A binder for this site on the DUF4283 domain-containing protein from Brassicaceae has to satisfy two kinds of chemistry at once. Exposed β-strand edges need hydrogen-bond partners, while the side chains around them form a largely nonpolar surface with charged residues at its rim. Every structure and binding effect described here is a computational prediction, not a measurement.

Target sequence: MESSDGARVLGDTDATMMDIPGKGQPPDGAVSWASMVMGTSAGGRPHPEDLLTDAFVVERLSVEFPNGVEGEPVIKIGQEVLEAMNGLWKQCMIVKVLRRTVPIFVLTKKLRELWKPKGVMTVLDLPRGFFMVRFGEEDEYMAALTGGPWKAFGSYLLVQAWSPGFDPLRDEILTTPVWVRLSYLPVNFYHRSILMGIAKGLGKPLRVDQTTLNVERARFARVCVEVNLGQPLKGSVMMISPYFT

Starting binder, a 69-residue minibinder: MERKIDFFISDDSEEQLERLLALLQEMDGVSVEVSSSRSGRRRITTLLVTNADGEESEFRFEFEEEEEQ

Computed backbone of the complex, before any changes:
Amino acid sequence: MESSDGARVLGDTDATMMDIPGKGQPPDGAVSWASMVMGTSAGGRPHPEDLLTDAFVVERLSVEFPNGVEGEPVIKIGQEVLEAMNGLWKQCMIVKVLRRTVPIFVLTKKLRELWKPKGVMTVLDLPRGFFMVRFGEEDEYMAALTGGPWKAFGSYLLVQAWSPGFDPLRDEILTTPVWVRLSYLPVNFYHRSILMGIAKGLGKPLRVDQTTLNVERARFARVCVEVNLGQPLKGSVMMISPYFT
Amino acid sequence: MERKIDFFISDDSEEQLERLLALLQEMDGVSVEVSSSRSGRRRITTLLVTNADGEESEFRFEFEEEEEQ
């Protein structure tokens, strides 16, 4: 690494970037959190990390020094790598016990009582009382995400789907799942894709109530949407169809 | 032909209302005004939420009133 400046040449593609510490925890000798959640679940989904070989990542990673070697380095990560990494966290939710501080062991025990997972459920603590909860089985993830309101220790659980934009240091949860009634929706609109389309007009659609899909009730349809608490929830939708004429 | 479909947060037991109030109380700079009105047999509770930037949001809850006839 030459006399004045080995770090500056690391901004280009070269082999020494393969030693970058701090990219997702390597699974060497220790079971990674993602590997524990995905690798121990019987009947688990194909693992996105099978796409994340060192060669694949290194080709799509760069270290740059736009303000010289004394300046702040810039790490650029290819979109394909980020999408694959985000896929590892697809069945993960953010949990916080409102108004209480709870140790991770105590919370984990309560969540296992509450949700009774048959597959892998892994809990990780985060700053400011947040926890990540990851499920090996998608249906168990969806049941926990949409089956609330949940209570623990006399307090409500705040739940939210994990997203790449979540930052526990900002100490805010801006989105949360809610169940919405569509009162007096005619039963000829009780199709999963129609109801999910209506839900998309309200927020991020999560699921349709099975009682609605089975047409066991006609006074309202019920859908679960993730809503942003900093934005209005629309109070109505307009259905337009040529068959009304 | 057009058909307007009203919708409300589904809350038979007030648990979704209580949870959302607790969550909003955790948010810095947020204020909440609660109002209720009757629409036929149903009570509609509205949360008017004002965030730190002064932007307003509205969340409406529908409860069925189970009164003696």

The binder's first strand makes backbone hydrogen bonds with two target segments, Trp179 to Ser183 and Gly235 to Met239. Its helix lies across target Leu98, Pro149, Tyr156, Leu158, Thr176 and Leu229. All mutations are in the binder, and all residues numbered above 69 belong to the target. Each design is built from and compared with the working design, the best one up to that point.

Design 1, Leu23Pro, is predicted to impair binding. Leu23 reaches from the binder helix to target Leu98, Leu158, Thr176 and Leu229, and proline keeps only Leu158. Binder Arg19, a turn away, also loses its hydrogen bond to Thr176. Proline probably both underfills this nonpolar patch and disturbs the helix, since it lacks a backbone NH.

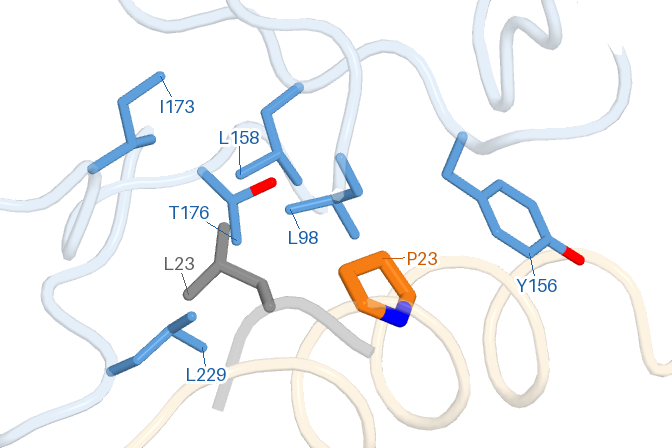
Binder Leu23Pro among target Leu98, Leu158, Thr176 and Leu229, with the old side chain in gray, the new one in orange and target residues in blue. Dashes in these pictures mark polar contacts in a single prediction; only those that persist from model to model count as bonds in the text.

Design 2 combines Gln16Phe and Ser57Asp, and predicted affinity falls sharply. In the working design, Gln16 rests against target Pro149 and hydrogen-bonds to the Trp179 backbone, while Ser57 touches Pro232. The mutant cannot be placed reliably on the target, so its contacts are unknown. Phenylalanine cannot make the glutamine's hydrogen bond, and aspartate brings a charge to a nonpolar contact; either could be responsible.

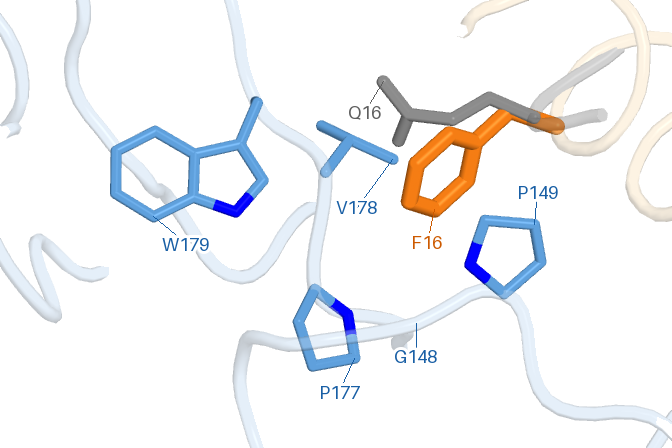
Binder Gln16Phe near target Pro149, Val178 and Trp179.

Design 3, Ser10Gln with Asp12Trp, is strongly disfavored by the calculation. Ser10 pairs with the backbone of target Trp179, hydrogen-bonds to Arg181 and lies against Arg222, and Asp12 forms a salt bridge with Arg181. Again no dependable binding geometry emerges. Adding bulk and removing a negative charge beside these arginines plausibly suits the site poorly, though the two effects cannot be separated.

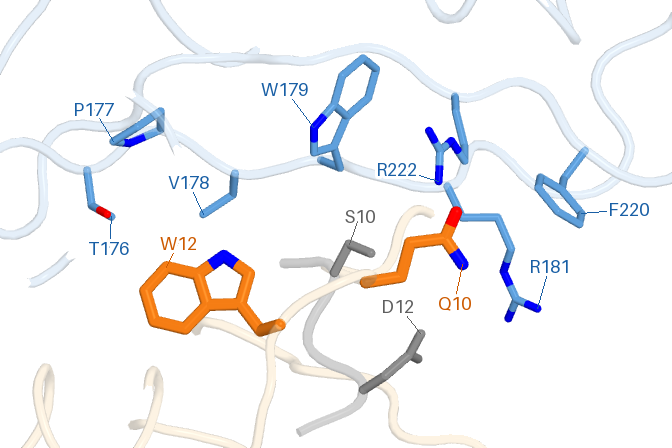
Binder Ser10Gln and Asp12Trp near target Trp179, Arg181 and Arg222.

In design 4, Glu26Arg and Arg42Tyr together are expected to hurt. Position 26 keeps its contact with target Leu98, and Tyr42 only grazes Arg219, removing a close approach of like charges. However, binder Gln25 loses its hydrogen bond to Arg99, and Ser10 its side contact with Trp179. A new positive charge near target Arg99 may be unwelcome, but the contacts do not settle the cause.

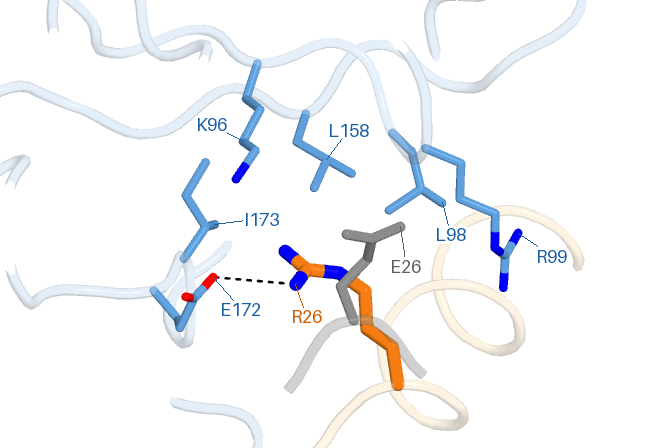
Binder Glu26Arg near target Lys96, Leu98 and Arg99.

Design 5 carries Arg3Tyr and Glu62Trp and is predicted to bind worse. Tyr3 keeps the backbone bond to target Met239 and extends its nonpolar contacts from Pro186 to Phe189 and Met239. Trp62 gives up the glutamate's hydrogen bond to Ser183 and leans on Arg181. Binder Asp11 gains a salt bridge with Arg222, while Ser10, Gln16 and Gln25 lose contacts. The added aromatic surface does not appear to repay what is lost.

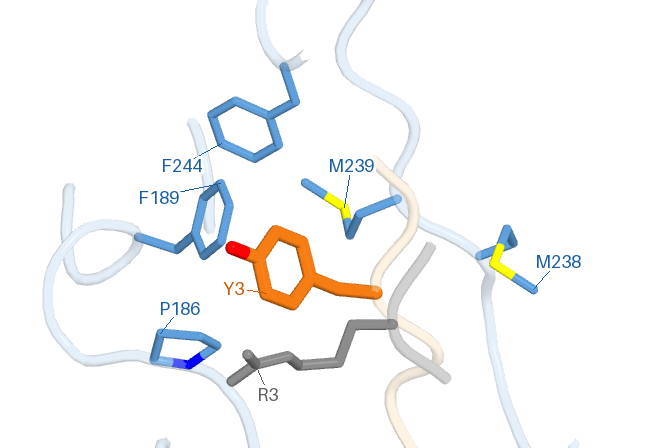
Binder Arg3Tyr near target Pro186, Phe189 and Met239.

With Ile9Phe and Gln16Val in design 6, predicted affinity drops steeply. Phe9 reaches target Val180 and Leu233 in addition to Val178, which isoleucine already touches. Val16 stays against Pro149 but cannot hydrogen-bond to the Trp179 backbone. Both designs with a nonpolar residue at position 16 fare very poorly, which suggests a need for a polar group there. Each has a second mutation, however, and here the larger ring may crowd the interface. The starting sequence remains the working design.

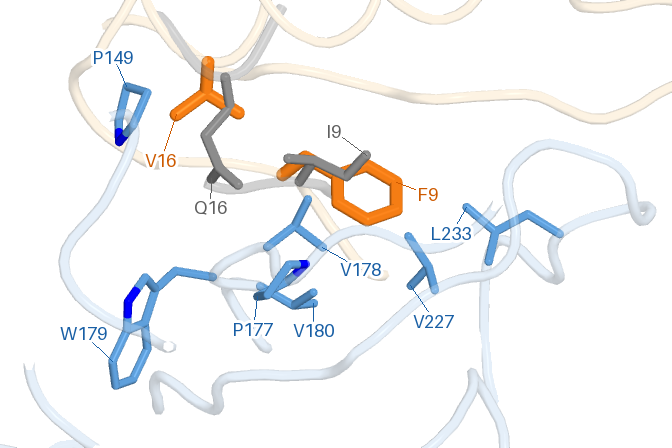
Binder Ile9Phe and Gln16Val near target Pro149, Val178, Trp179, Val180 and Leu233.

Design 7, Asp12Glu, is predicted to improve binding. The loop residue keeps its charge and grows by one methylene, yet its salt bridge with target Arg181 fades to a marginal contact. Binder Gln16 gains a hydrogen bond to the Gly148 backbone, and Gln25 loses its bond to Arg99. These changes do not clearly explain the gain. Glu12 is carried forward in the new working design.

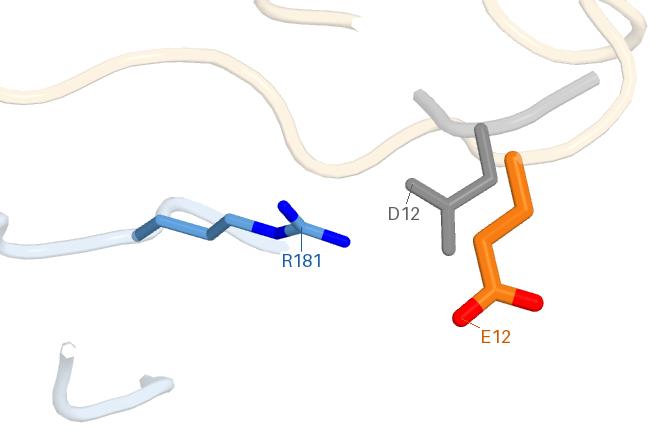
Binder Asp12Glu beside target Arg181.

Design 8 adds Ser10Asp and Arg19Tyr, and predicted affinity rises. Asp10 keeps the backbone pairing with target Trp179 and turns the serine's hydrogen bonds to Arg181 and Arg222 into salt bridges. Tyr19 retains the arginine's contacts with Pro149 and Tyr156 and its hydrogen bond to Thr176. It also settles against Leu158 and Thr176, and bonds to the backbone of Val159 in place of Pro177. Binder Gln16 switches from Gly148 back to Trp179.

A short acid seems well matched to the two arginines, and a ring with a hydroxyl tip to a nonpolar patch lined with polar backbone. Neither mutation is tested alone, so the credit belongs to the pair, and both join the working design.

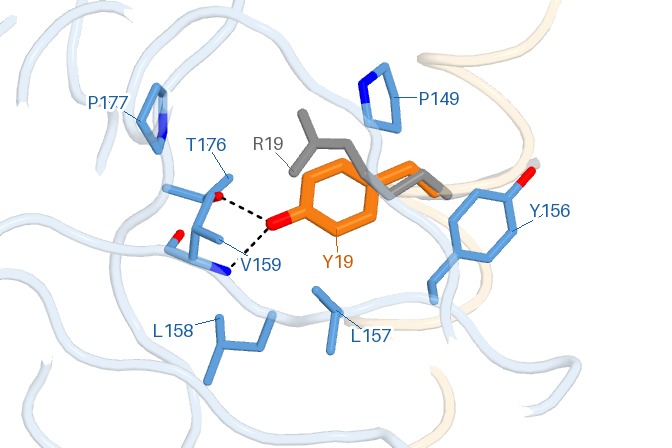
Binder Arg19Tyr among target Pro149, Tyr156, Leu158, Val159 and Thr176.

Design 9, Asp28His, leaves predicted affinity essentially unchanged. Asp28 sits in a binder loop with no persistent target contact, and histidine only brushes Glu172. The position is probably too peripheral to matter much, and the mutation is not kept.

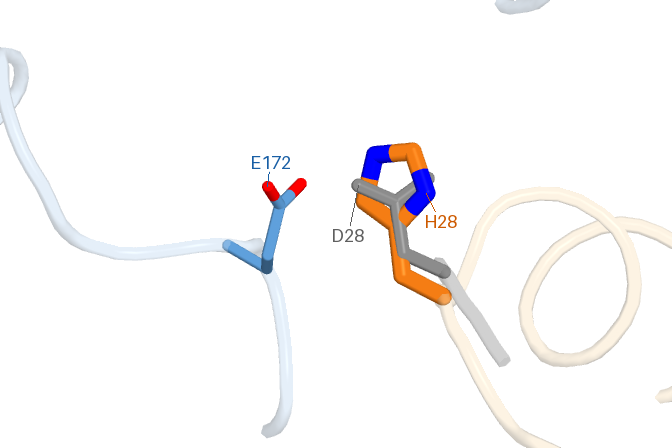
Binder Asp28His near target Glu172.

For design 10, Ser36Glu with Glu58Asp, the calculation shows no clear preference. Position 36 stays clear of the target with either side chain. The backbone bond from position 58 to target Leu233 dwindles to a slight contact, and binder Glu15 and Gln16 lose their links to Pro149 and the Trp179 backbone, respectively. New contacts from binder Met27 to Leu229 and Asn51 to the Gly230 backbone may compensate. Neither mutation is adopted.

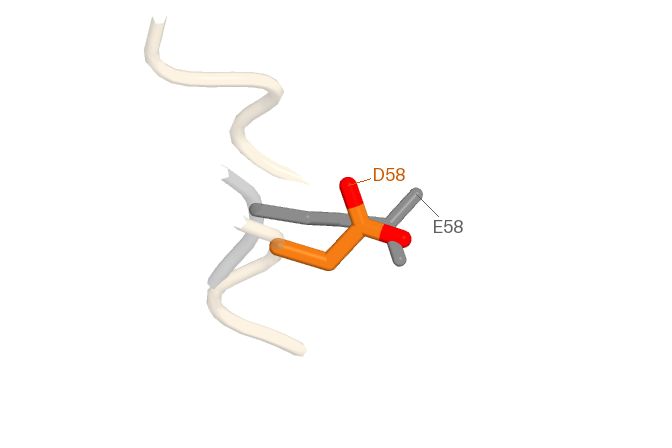
Binder Glu58Asp, with no target residue near enough to be drawn.

Design 11, Arg3Pro with Glu15Phe, is predicted to bind much worse. Pro3 keeps a backbone bond to target Met239 and trades contact with Phe244 for the Met239 side chain, while Phe15 touches Pro149 as the glutamate does. The binder's N-terminus loosens: Met1 loses its backbone bond to Ser241 and its contact with Thr245, and Glu2 leaves Met238. This pattern suggests that proline distorts the strand, although Phe15 may contribute.

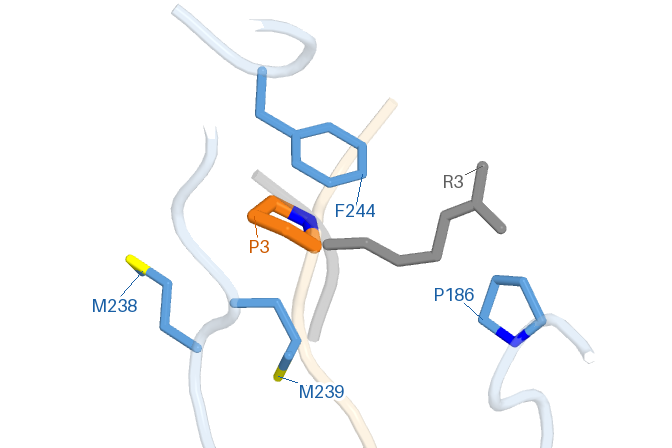
Binder Arg3Pro near target Pro186, Met238, Met239 and Phe244.

Phe8Ala and Glu15Trp, in design 12, are disfavored by the calculation. Ala8 preserves the backbone bond to target Arg181, and Trp15 finds no partner beyond Pro149. Binder Ile5 loses Leu182, Arg60 loses its bond to the Gly235 backbone, and Asp28 moves close to the like-charged Asp171. Phe8 may support the strand indirectly, or a large ring may suit position 15 poorly. The working design stays as it is.

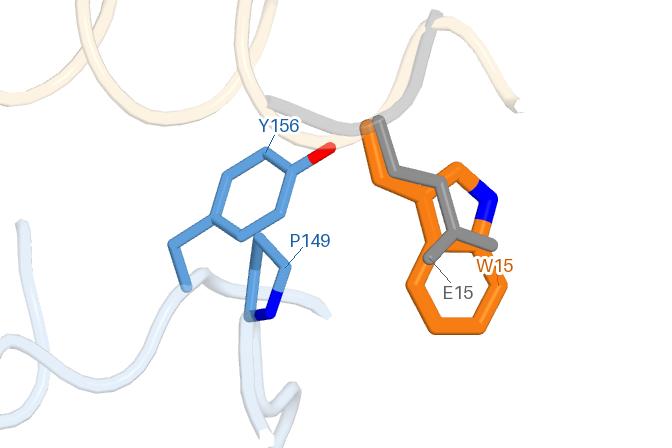
Binder Glu15Trp near target Pro149 and Tyr156.

Design 13 tests Glu58Asp alone, with no appreciable effect on predicted binding. As in design 10, the backbone bond to target Leu233 weakens to a glancing contact, so this bond seems to contribute little. Glu58 is retained.

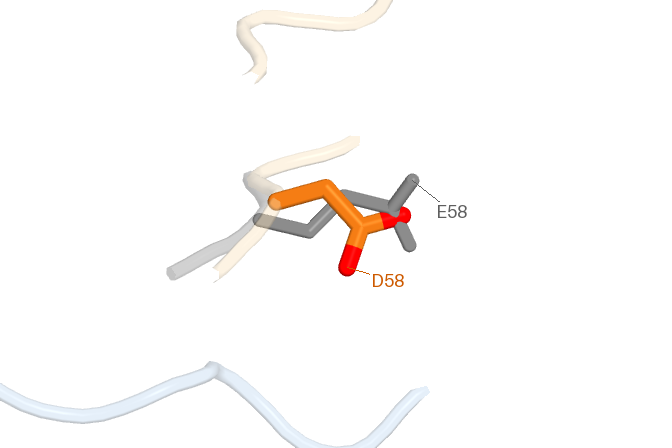
Binder Glu58Asp, shown without target residues because none lies close enough.

Design 14, Ile5Val with Glu67Gln, is expected neither to help nor to hurt. Valine loses contact with target Met239 but keeps Leu182, Leu185 and the backbone bond to Val237. Position 67 has no lasting target contact in either form. A smaller β-branched residue apparently suffices at position 5, but the pair is not carried forward.

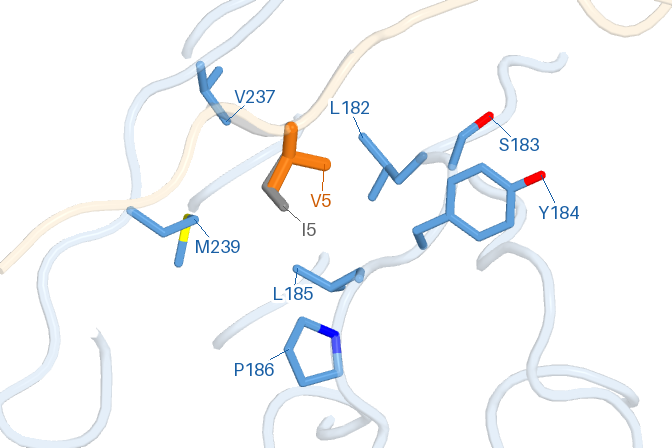
Binder Ile5Val near target Leu182, Leu185, Val237 and Met239.

Predicted affinity holds about level with Met27Ile in design 15. The loop methionine skims target Ile173, Leu174 and Leu229, whereas isoleucine makes firmer contact with Leu174 alone. The exchange appears to be an even one, and Met27 stays.

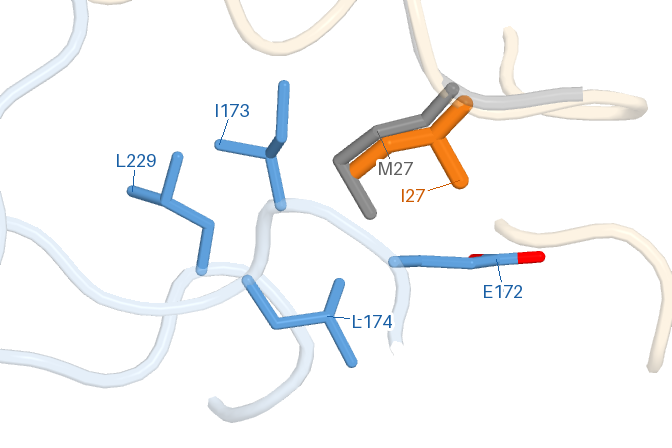
Binder Met27Ile near target Ile173, Leu174 and Leu229.

Design 16, Leu20Phe, is predicted to bind about as well as the working design. The ring keeps the leucine's contacts with target Val178 and Leu229 and adds Thr176. Meanwhile, binder Glu15 loses Pro149 and Gln16 loses its bond to the Trp179 backbone, which may offset the gain. Leu20 is kept.

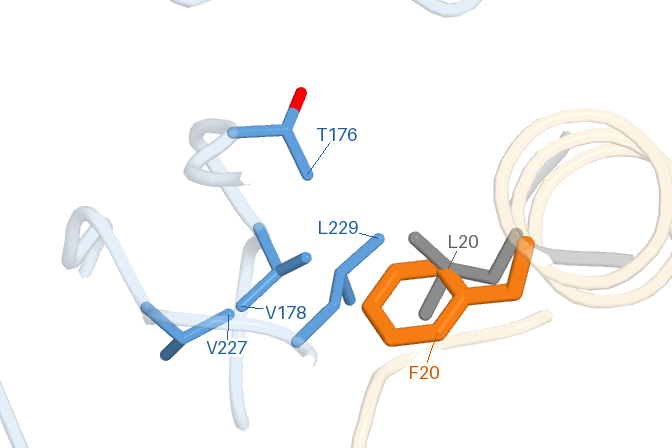
Binder Leu20Phe near target Thr176, Val178 and Leu229.

The best design overall is design 8, which carries Ser10Asp, Asp12Glu and Arg19Tyr and is predicted to bind far better than the starting binder. Its interface is modelled with confidence, and in this model Glu12 does form a salt bridge with target Arg181.

Final binder: MERKIDFFIDDESEEQLEYLLALLQEMDGVSVEVSSSRSGRRRITTLLVTNADGEESEFRFEFEEEEEQ

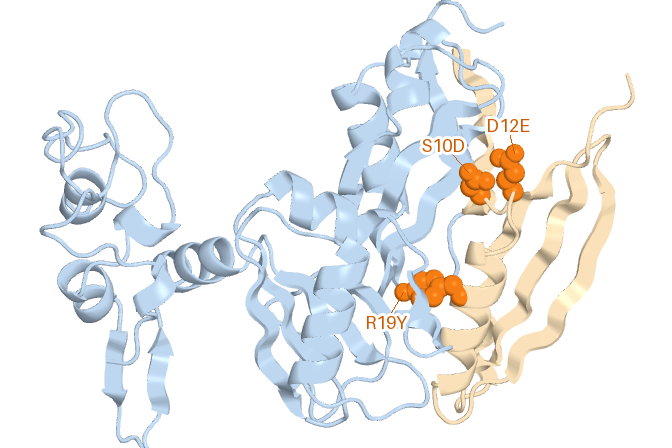
The final complex, with the target in pale blue, the binder in pale orange and the side chains that differ from the start as orange spheres.

The predictions favor a binder whose first strand pairs with both target strand edges and presents nonpolar side chains between them. Position 5 takes isoleucine or valine against Leu182 and Leu185, and Phe7, which is never varied, sits among Val180, Leu182, Ile198, Leu202 and Val237. At the end of this strand, the favored arrangement is acidic, with Asp10 and Glu12 facing target Arg181 and Asp10 also reaching Arg222.

Along the helix, the calculations favor Tyr19 (introduced together with Asp10) against Tyr156, Leu158 and Thr176, leucine or phenylalanine at position 20, and Leu23 in the patch between Leu98 and Leu229. Gln16 appears worth keeping near the Trp179 backbone, although its hydrogen bond comes and goes without always changing the outcome. Positions 27, 28, 36, 58 and 67 tolerate the substitutions tried. The predictions argue against proline in the helix or first strand and, on the evidence of paired mutations only, against nonpolar residues at position 16, arginine at 26, alanine at 8 and large aromatics at 3, 9, 12, 15 or 62, even where these add contacts.